# Reading a nanobody interface, mutation by mutation

The starting design is a 125-residue nanobody that rests all three of its binding loops, CDR1, CDR2 and CDR3, against a strand and the adjoining helices of its target, a plasmid stabilization system protein from Methanosaeta sp. PtaU1.Bin112. Every structure and outcome here comes from computational prediction of the interface, not from measurement.

Target sequence: MTPYRPALSKKLKAKMEKIYRKDRQLYDALMKKISEILNDPHHYKPLKHDLKGFYRVHIEKSFVMIFSVEENSNIVKFIDLDHHDEIYRRK

Starting nanobody: QVQLVESGGGSVQAGGSLRLSCAASGKPLSDYRVGWFRQAPGKEREGVAALIYGIRFAYYADSVKGRFTVSLDNAKNTVYLQMNSLKPEDTALYYCAAQRLGFEPPDKPEEYDYWGQGTQVTVSA

Modelled complex:
């Protein structure tokens, strides 16, 4: 079996660079979760409806990471990270 | 700031093995993507391998898959490139490089912020 190759969106990369400087505990949790996802991305349930192929994973208490799996090329694309409180406030 | 020093180069006959080291000071390499690049005379620098220790993932160029292995010794803050089944085509100056965050294949030297000075590998027929 060929392992999945990671890809990181530009948006998520920028967020993670800031998190590395400001919140090392969160950064380490994100990297650990990315590693877990790469080992078995289908362990997670996909989003429904018009978002097929996308997955949502909770990280720590307050964050959600979005990723997709491109099965034809064995790539997991890590797309974005959102804070639950900020999502509800910005509506 | 990260300072990188390569070692372990030398001359070997085809079929032989060498182990390159990239020792770092300043920052832990476990927080970086560490890439190995090589440049033969008259050719462009090309990516050989990269390690993203934080997600336990490594990339290899097709020309070295199955022959080369990259790893990190955290206690020594040193990344290794184990090169087996060496071929004359592997003859080059080998560099290590570090970038804080990147998941891309190791074929874009402009994305790496810190570079070593290189170590020569020569493989004779």
């Amino acid at each position: 079996m060929t392992p999945y190759r990671p890809a990181l969106s530009k948006k998520l990369k920028a967020k993670m660079e800031k998190i590395y400087r400001k919140d090392r505990q969160l950064y380490d949790a994100l990297m650990k979760k990315i590693s877990e996802i790469l080992n078995d991305p289908h362990h997670y349930k996909p989003l429904k409806h018009d978002l097929k192929g996308f997955y949502r994973v909770h990280i720590e208490k307050s964050f959600v990471m979005i990723f997709s799996v491109e099965e034809n090329s064995n790539i997991v694309k890590f797309i974005d990270l959102d804070h639950h409180d900020e999502i509800y406030r910005r509506k | 700031q990260v300072q990188l020093v390569e070692s372990g180069g030398g001359s070997v006959q085809a079929g032989g093995s060498l182990r390159l080291s990239c020792a770092a000071s300043g920052k832990p390499l476990s927080d970086y993507r560490v890439g190995w690049f090589r440049q033969a005379p008259g050719k462009e620098r090309e990516g050989v391998a990269a390690l993203i220790y934080g997600i336990r993932f490594a990339y290899y160029a097709d020309s070295v898959k199955g022959r080369f292995t990259v790893s990190l010794d955290n206690a020594k803050n040193t990344v290794y490139l184990q090169m087996n089944s060496l071929k004359p085509e592997d003859t080059a100056l080998y560099y290590c490089a570090a970038q804080r965050l990147g998941f891309e294949p190791p074929d874009k030297p402009e994305e790496y912020d810190y570079w070593g000075q290189g170590t020569q590998v020569t493989v004779s027929a």

Residues are numbered sequentially along each chain, not by an antibody scheme. In the binder's CDR2, I55 nestles among target P6, M31, I34, S35 and L38, with a backbone hydrogen bond to S35, while F57 lies against target R5 and P6. In CDR3, R100 forms a salt bridge with target E17, L101 meets target L8, K13 and E17, and F103 spans strand and helix. From CDR1, D31 reaches target Y20 and R24.

Each trial modifies the running best, which at first is this design.

## CDR2 and CDR3 along the target's strand

Does I55E+F57N make the predicted binder–target association less stable? Yes, much less stable. Binder I55 and F57 supply a broad nonpolar surface around target P6, and their replacements are charged or polar. The variant cannot be placed on the target with confidence, so its contacts are unknown. Stripping water from such side chains is probably costly, though the two mutations cannot be judged separately.

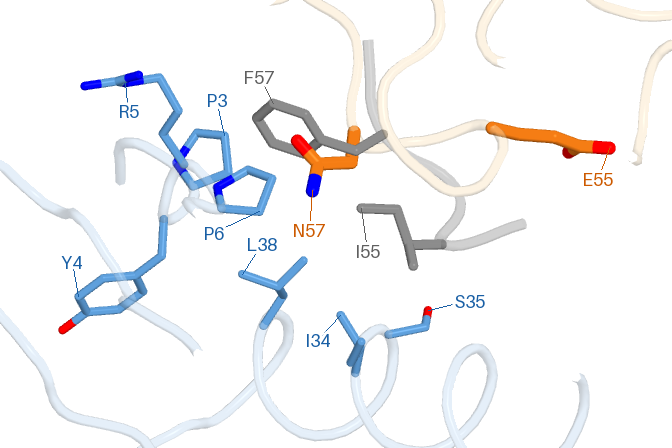
I55E+F57N is overlaid on the earlier pose, with old side chains in gray, new ones in orange and target residues, including R5, P6, I34 and L38, in blue. Each close-up shows one of several predicted models, with close polar atoms joined by dashes; the description keeps to bonds found in a majority of the models.

Is it true that I52G+P105G changes predicted binding very little? No, it deteriorates sharply, and no reliable pose emerges. Binder I52 has no consistent target contact and P105 only grazes target R5, so the contacts do not explain the loss. One possibility is that two glycines leave the loops too flexible.

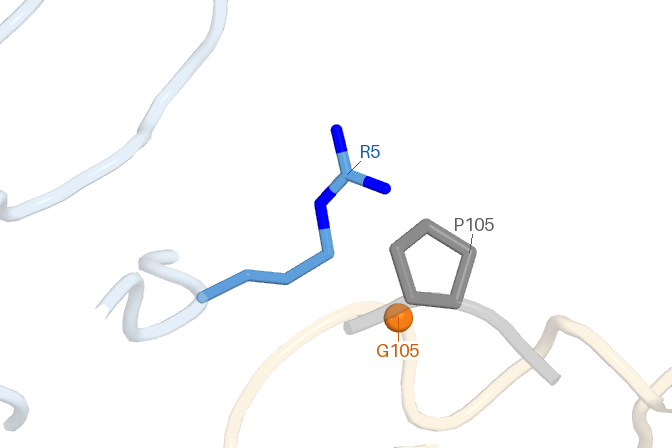
P105G is shown beside target R5.

Does predicted binding drop with F103M? Yes, it drops. The binder's phenylalanine sits against target P6, A7, L8, M31 and I34, whereas the methionine variant has no dependable placement. Both side chains are hydrophobic, which suggests that this site prefers a broad, rigid ring to a flexible chain.

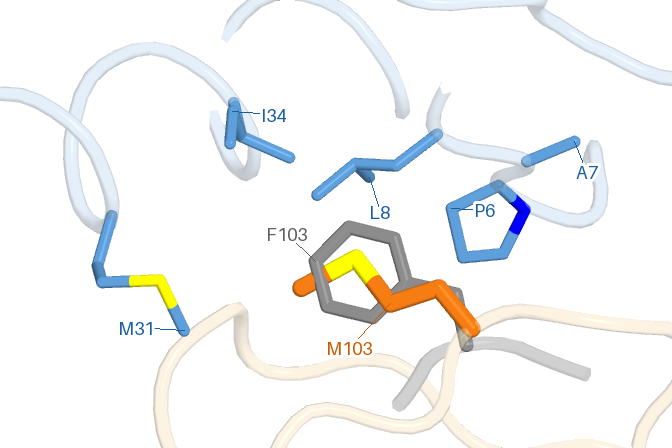
F103M is shown among target P6, A7, L8, M31 and I34.

## Facing the target's helices

Does R100F favour or disfavour binding? It strongly favours binding in the prediction, and the variant becomes the running best. Binder R100 pairs with target E17 and leans on Y20, but also lies near the positive charge of target R21. Phenylalanine gives up the salt bridge and rests against E17 and Y20. Relief from repulsion and a well-fitting ring plausibly outweigh the lost charge pair.

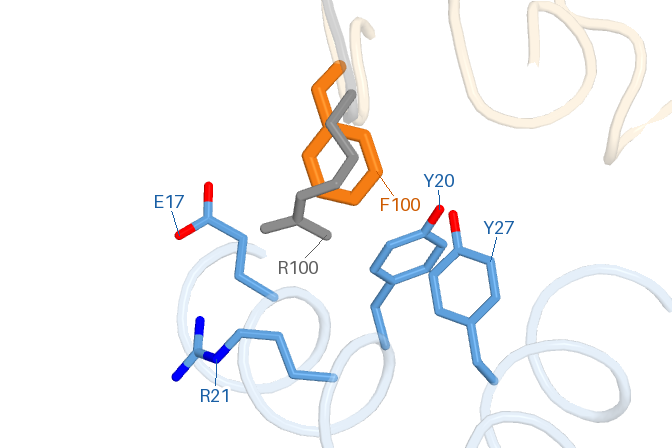
R100F is shown with target E17, Y20, R21 and Y27.

In what direction, if any, does I55T move predicted binding? Steeply downward. In the running best, binder I55 contacts target P6, M31, I34 and S35; with threonine, the pose is uncertain. Threonine branches like isoleucine but is smaller and carries a hydroxyl, so this mostly nonpolar patch seems to need more hydrocarbon than it offers.

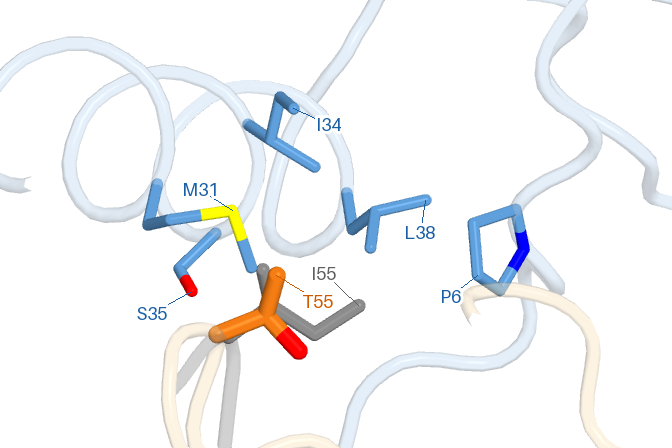
I55T is shown with target P6, M31, I34, S35 and L38.

Does D31N+F100Y destabilize the modelled complex? Yes, greatly, leaving no trustworthy pose. Binder D31 makes a salt bridge with target R24 and a hydrogen bond to target Y20, and neutral asparagine cannot keep the charge pair. Tyrosine adds a hydroxyl to the binder ring that faces target E17 and Y20. Either small change, or both, could be responsible.

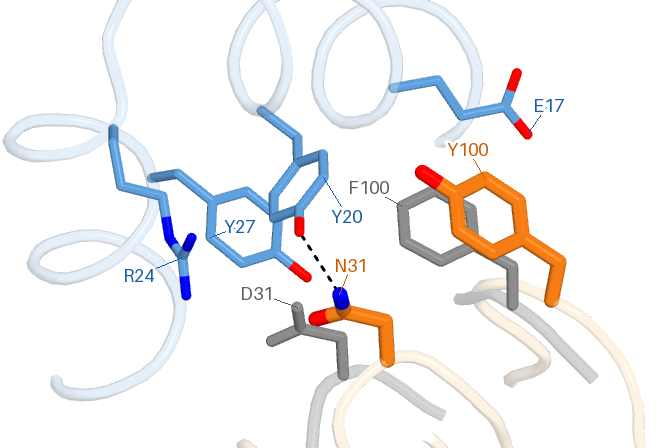
D31N+F100Y is shown with target E17, Y20, R24 and Y27.

True or false: I55P+L101V leaves predicted binding about where it is? False; it worsens greatly, and the variant's placement is unresolved. Binder L101 reaches target K13, M16, E17 and Y27, a span that the shorter valine may not cover. Proline constrains the binder backbone at 55 and removes its amide hydrogen, which could disturb the hydrogen bond to target S35.

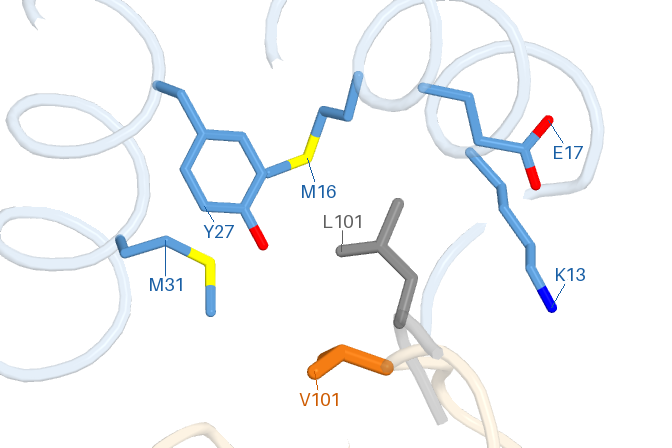
L101V is overlaid on the earlier pose near target K13, M16, E17, Y27 and M31.

With F100W, does binding to the target fall? Yes, it is predicted to fall. Tryptophan lies against target E17 and Y20 just as phenylalanine does, so the contacts alone do not explain the difference. The larger ring system may fit less comfortably while gaining no new partner.

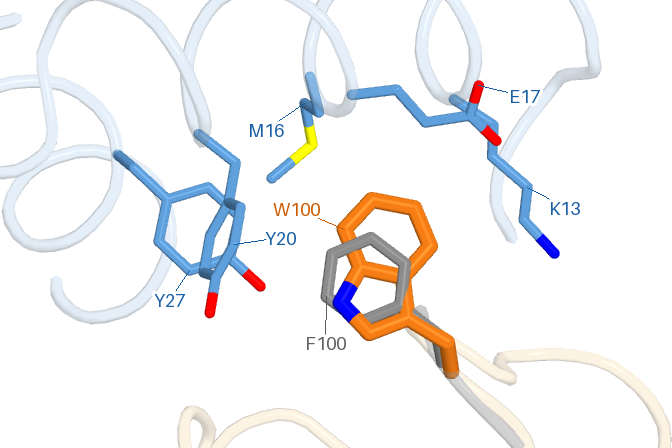
F100W is shown with target K13, M16, E17, Y20 and Y27.

Does I55S help or hinder binding? It hinders predicted binding severely. Serine removes most of the side chain that the binder presents to target P6, M31 and I34, and no convincing pose remains. As with threonine, a small polar residue appears unable to replace that packing.

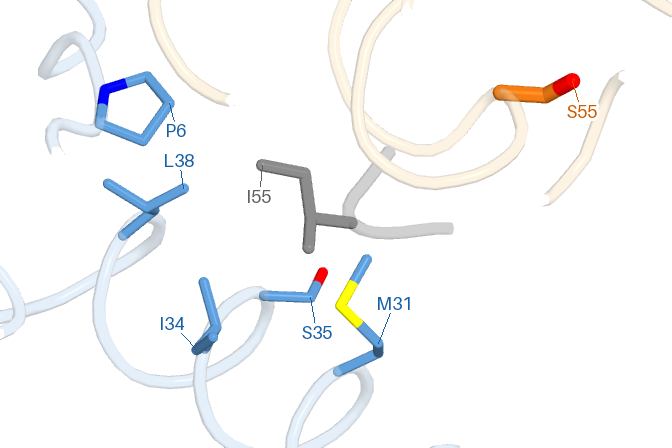
I55S is overlaid on the earlier pose beside target P6, M31, I34, S35 and L38.

Which way, if any, does D31P+I55R move computed binding? Far downward. Binder P31 still touches target Y20 but loses the hydrogen bond to it and the salt bridge to R24, while binder R55 finds no steady partner. The whole pose shifts: binder F57 leaves target R5 and P6, and binder L101 leaves target K13. New contacts, from binder Y32 to target E17 and binder F100 to target M16, apparently cannot compensate.

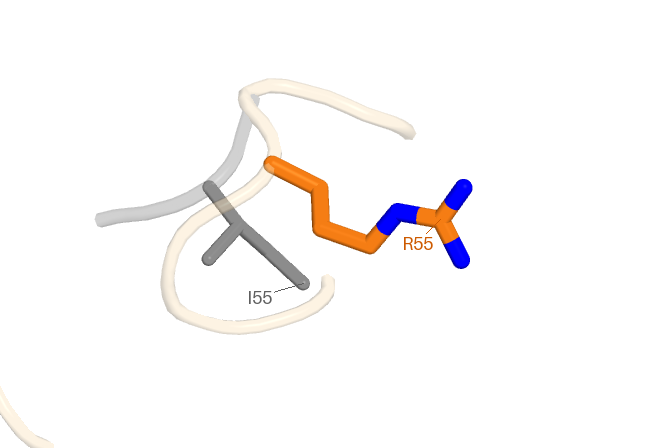
I55R is shown with the old binder laid onto the new pose, with no target residue close enough to draw.

## The central contacts and their rim

Does I52Y+P105A make the association less stable? No, it is predicted to become more stable, and both mutations join R100F in the running best. Binder I52 only brushes target P6, whereas Y52 settles against target M31. Binder A105 loses proline's faint contact with target R5.

Their neighbours adjust too. Binder E104 now touches target A7 and hydrogen-bonds to the backbone of target L8, binder F103 trades target M31 for F78, and binder I55 stops packing against target S35 but keeps its hydrogen bond. Tyrosine may fill spare room while alanine lets CDR3 approach the strand, but neither can be credited alone.

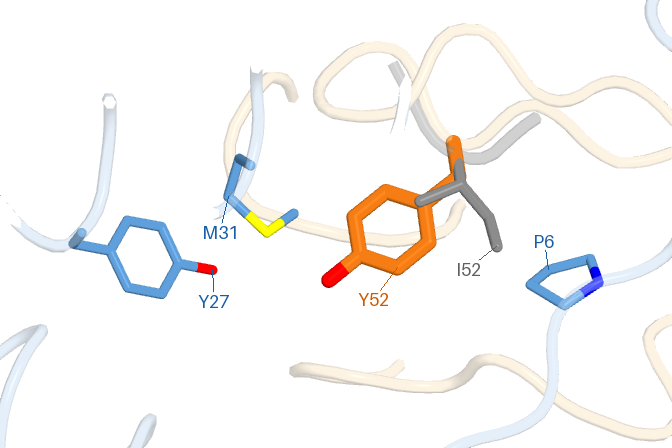
I52Y is shown with target P6, Y27 and M31.

Is it true that F100V+L101Q makes little difference to the running best? No, predicted binding deteriorates badly, with no reliable pose. Binder F100 now contacts target E17, Y20 and Y27, and binder L101 contacts target L8, K13, M16, E17 and Y27. Shrinking one and making the other polar probably undermines this shared patch.

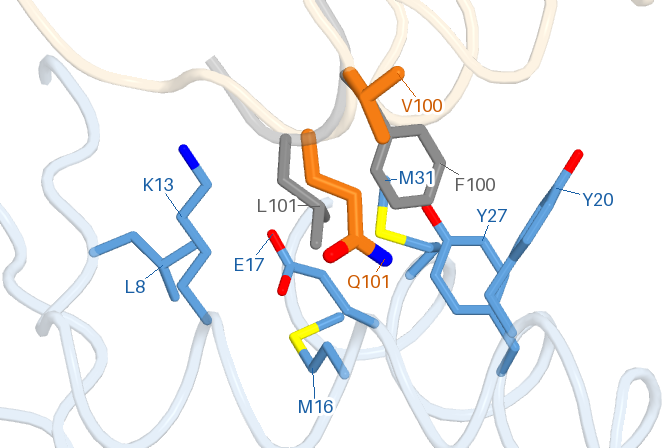
F100V+L101Q is overlaid on the earlier pose near target L8, K13, M16, E17, Y20 and Y27.

Does expected binding drop with F100D? Yes, a long way, and the variant cannot be confidently positioned. Aspartate removes the ring that meets target Y20 and Y27 and would put a negative charge near target E17. Lost packing and repulsion are both plausible causes.

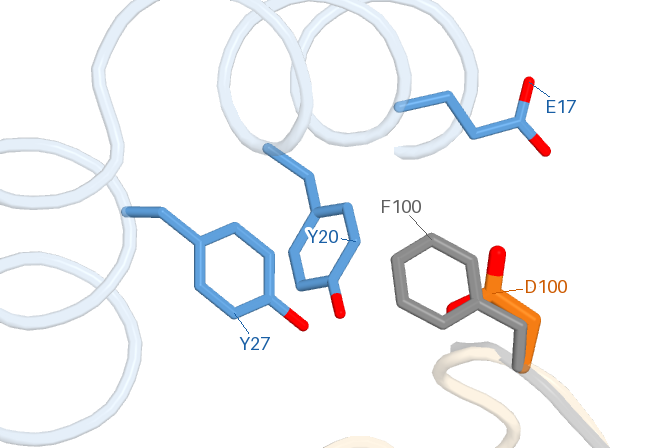
F100D is overlaid on the earlier pose beside target E17, Y20 and Y27.

Does Y52F+R56L favour or disfavour binding? It strongly disfavours predicted binding. Binder R56 only skims target T2 and S35, while L56 presses against target I34, S35 and L38. However, binder I55 loses target P6, M31 and I34. Binder residue 52 also moves from target M31 to P6, as binder Y53 takes up M31. The loop seems to rearrange, gaining a hydrophobic contact at the expense of a more valuable one.

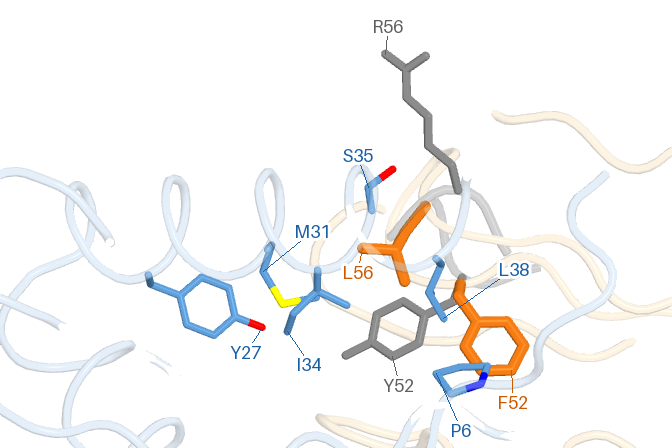
Y52F+R56L is shown with target P6, Y27, M31, I34, S35 and L38.

In what direction, if any, does I55F+F100N shift predicted binding? Sharply downward, leaving the pose in doubt. Phenylalanine keeps binder position 55 hydrophobic but may be too bulky between target P6, M31, I34 and L38. Asparagine at binder position 100 offers no ring to target Y20 and Y27, and could account for the loss itself.

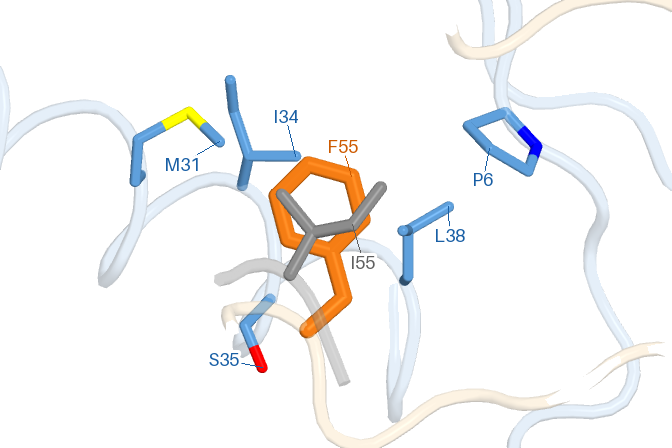
I55F is overlaid on the earlier pose among target P6, M31, I34, S35 and L38.

Does Y52W+F57H make the modelled association less stable? Yes, it does. Binder W52 loses tyrosine's contact with target M31 and only grazes P6. Binder H57 keeps target P6 and adds a hydrogen bond to the backbone of target Y4, but gives up R5. Elsewhere, binder I55 regains packing with target S35, while binder E104 loses its hydrogen bond to target L8. The losses appear to outweigh the gains.

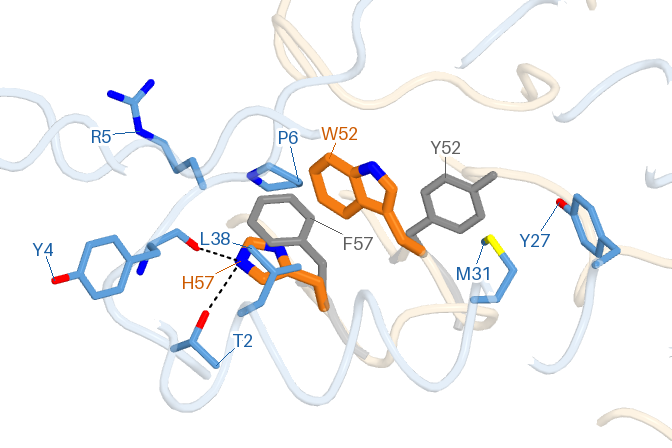
Y52W+F57H is shown with target residues including Y4, R5, P6 and M31.

True or false: F100V on its own changes predicted binding very little? False; it falls heavily, and no dependable pose is found. Valine is hydrophobic but probably too short to cover target E17, Y20 and Y27 as the ring does. This mutation is therefore enough for a large loss without L101Q, whose own effect remains unknown.

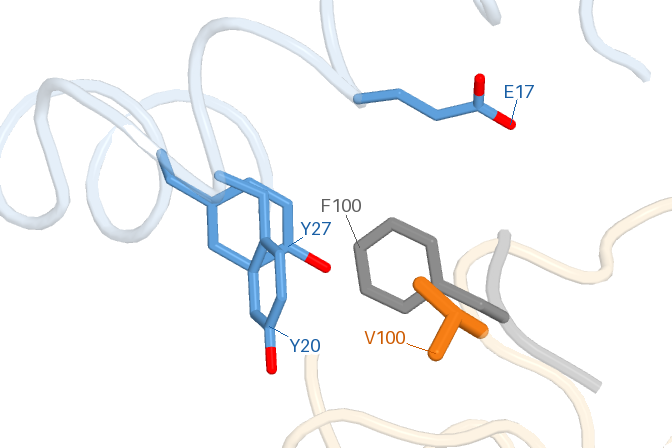
F100V is shown with target E17, Y20 and Y27.

Does binding drop in the I55F+L101R variant? Yes, the predicted drop is large, and the placement is uncertain. Arginine would bring a charge into the site binder L101 occupies, near nonpolar target L8 and M16 and positive K13. Phenylalanine may again crowd binder position 55, but it is never tested alone.

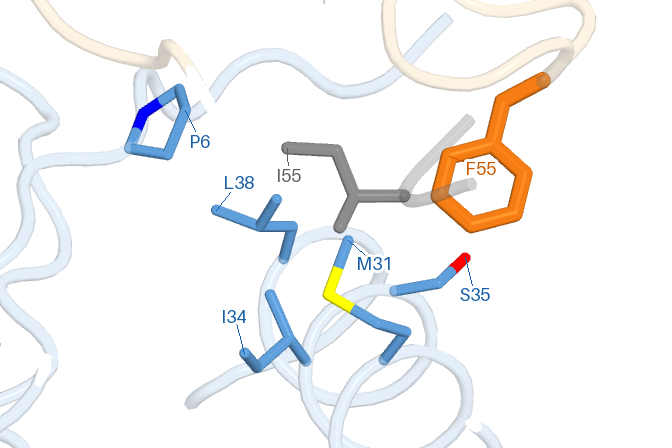
I55F is laid onto the earlier pose beside target P6, M31, I34, S35 and L38.

## The interface as a whole

The best design overall carries I52Y+R100F+P105A. It is predicted to bind far better than the start, and its interface is modelled with confidence.

Final nanobody: QVQLVESGGGSVQAGGSLRLSCAASGKPLSDYRVGWFRQAPGKEREGVAALYYGIRFAYYADSVKGRFTVSLDNAKNTVYLQMNSLKPEDTALYYCAAQFLGFEAPDKPEEYDYWGQGTQVTVSA

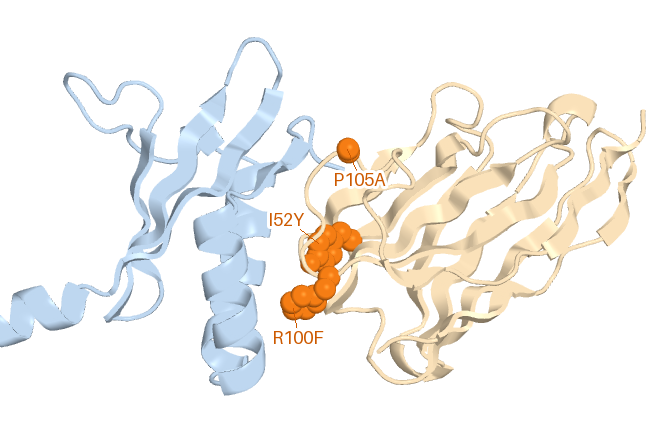
The final complex shows the target in pale blue, the binder in pale orange and the side chains changed by I52Y+R100F+P105A as orange spheres.

The predictions favour closely fitted hydrophobic side chains at the centre of the interface. At binder position 100, facing target E17, Y20 and Y27, phenylalanine does better than arginine, tryptophan, valine or aspartate. At 55, facing target P6, M31, I34 and L38, isoleucine does far better than threonine or serine. At 103, along the target's strand, phenylalanine is preferred to methionine.

Evidence for the other binder positions comes from paired mutations and is less specific. It supports keeping acidic D31 beside target R24, aromatic F57 over target R5 and P6, and nonpolar L101 near target L8 and M16. It also favours Y52 together with A105, a combination in which the tyrosine meets target M31 and binder E104 hydrogen-bonds to the target's strand.

The predictions argue against small, polar or charged residues at the hydrophobic anchors, against paired glycines at binder positions 52 and 105, and against new CDR2 contacts that pull I55 away from its place on the target.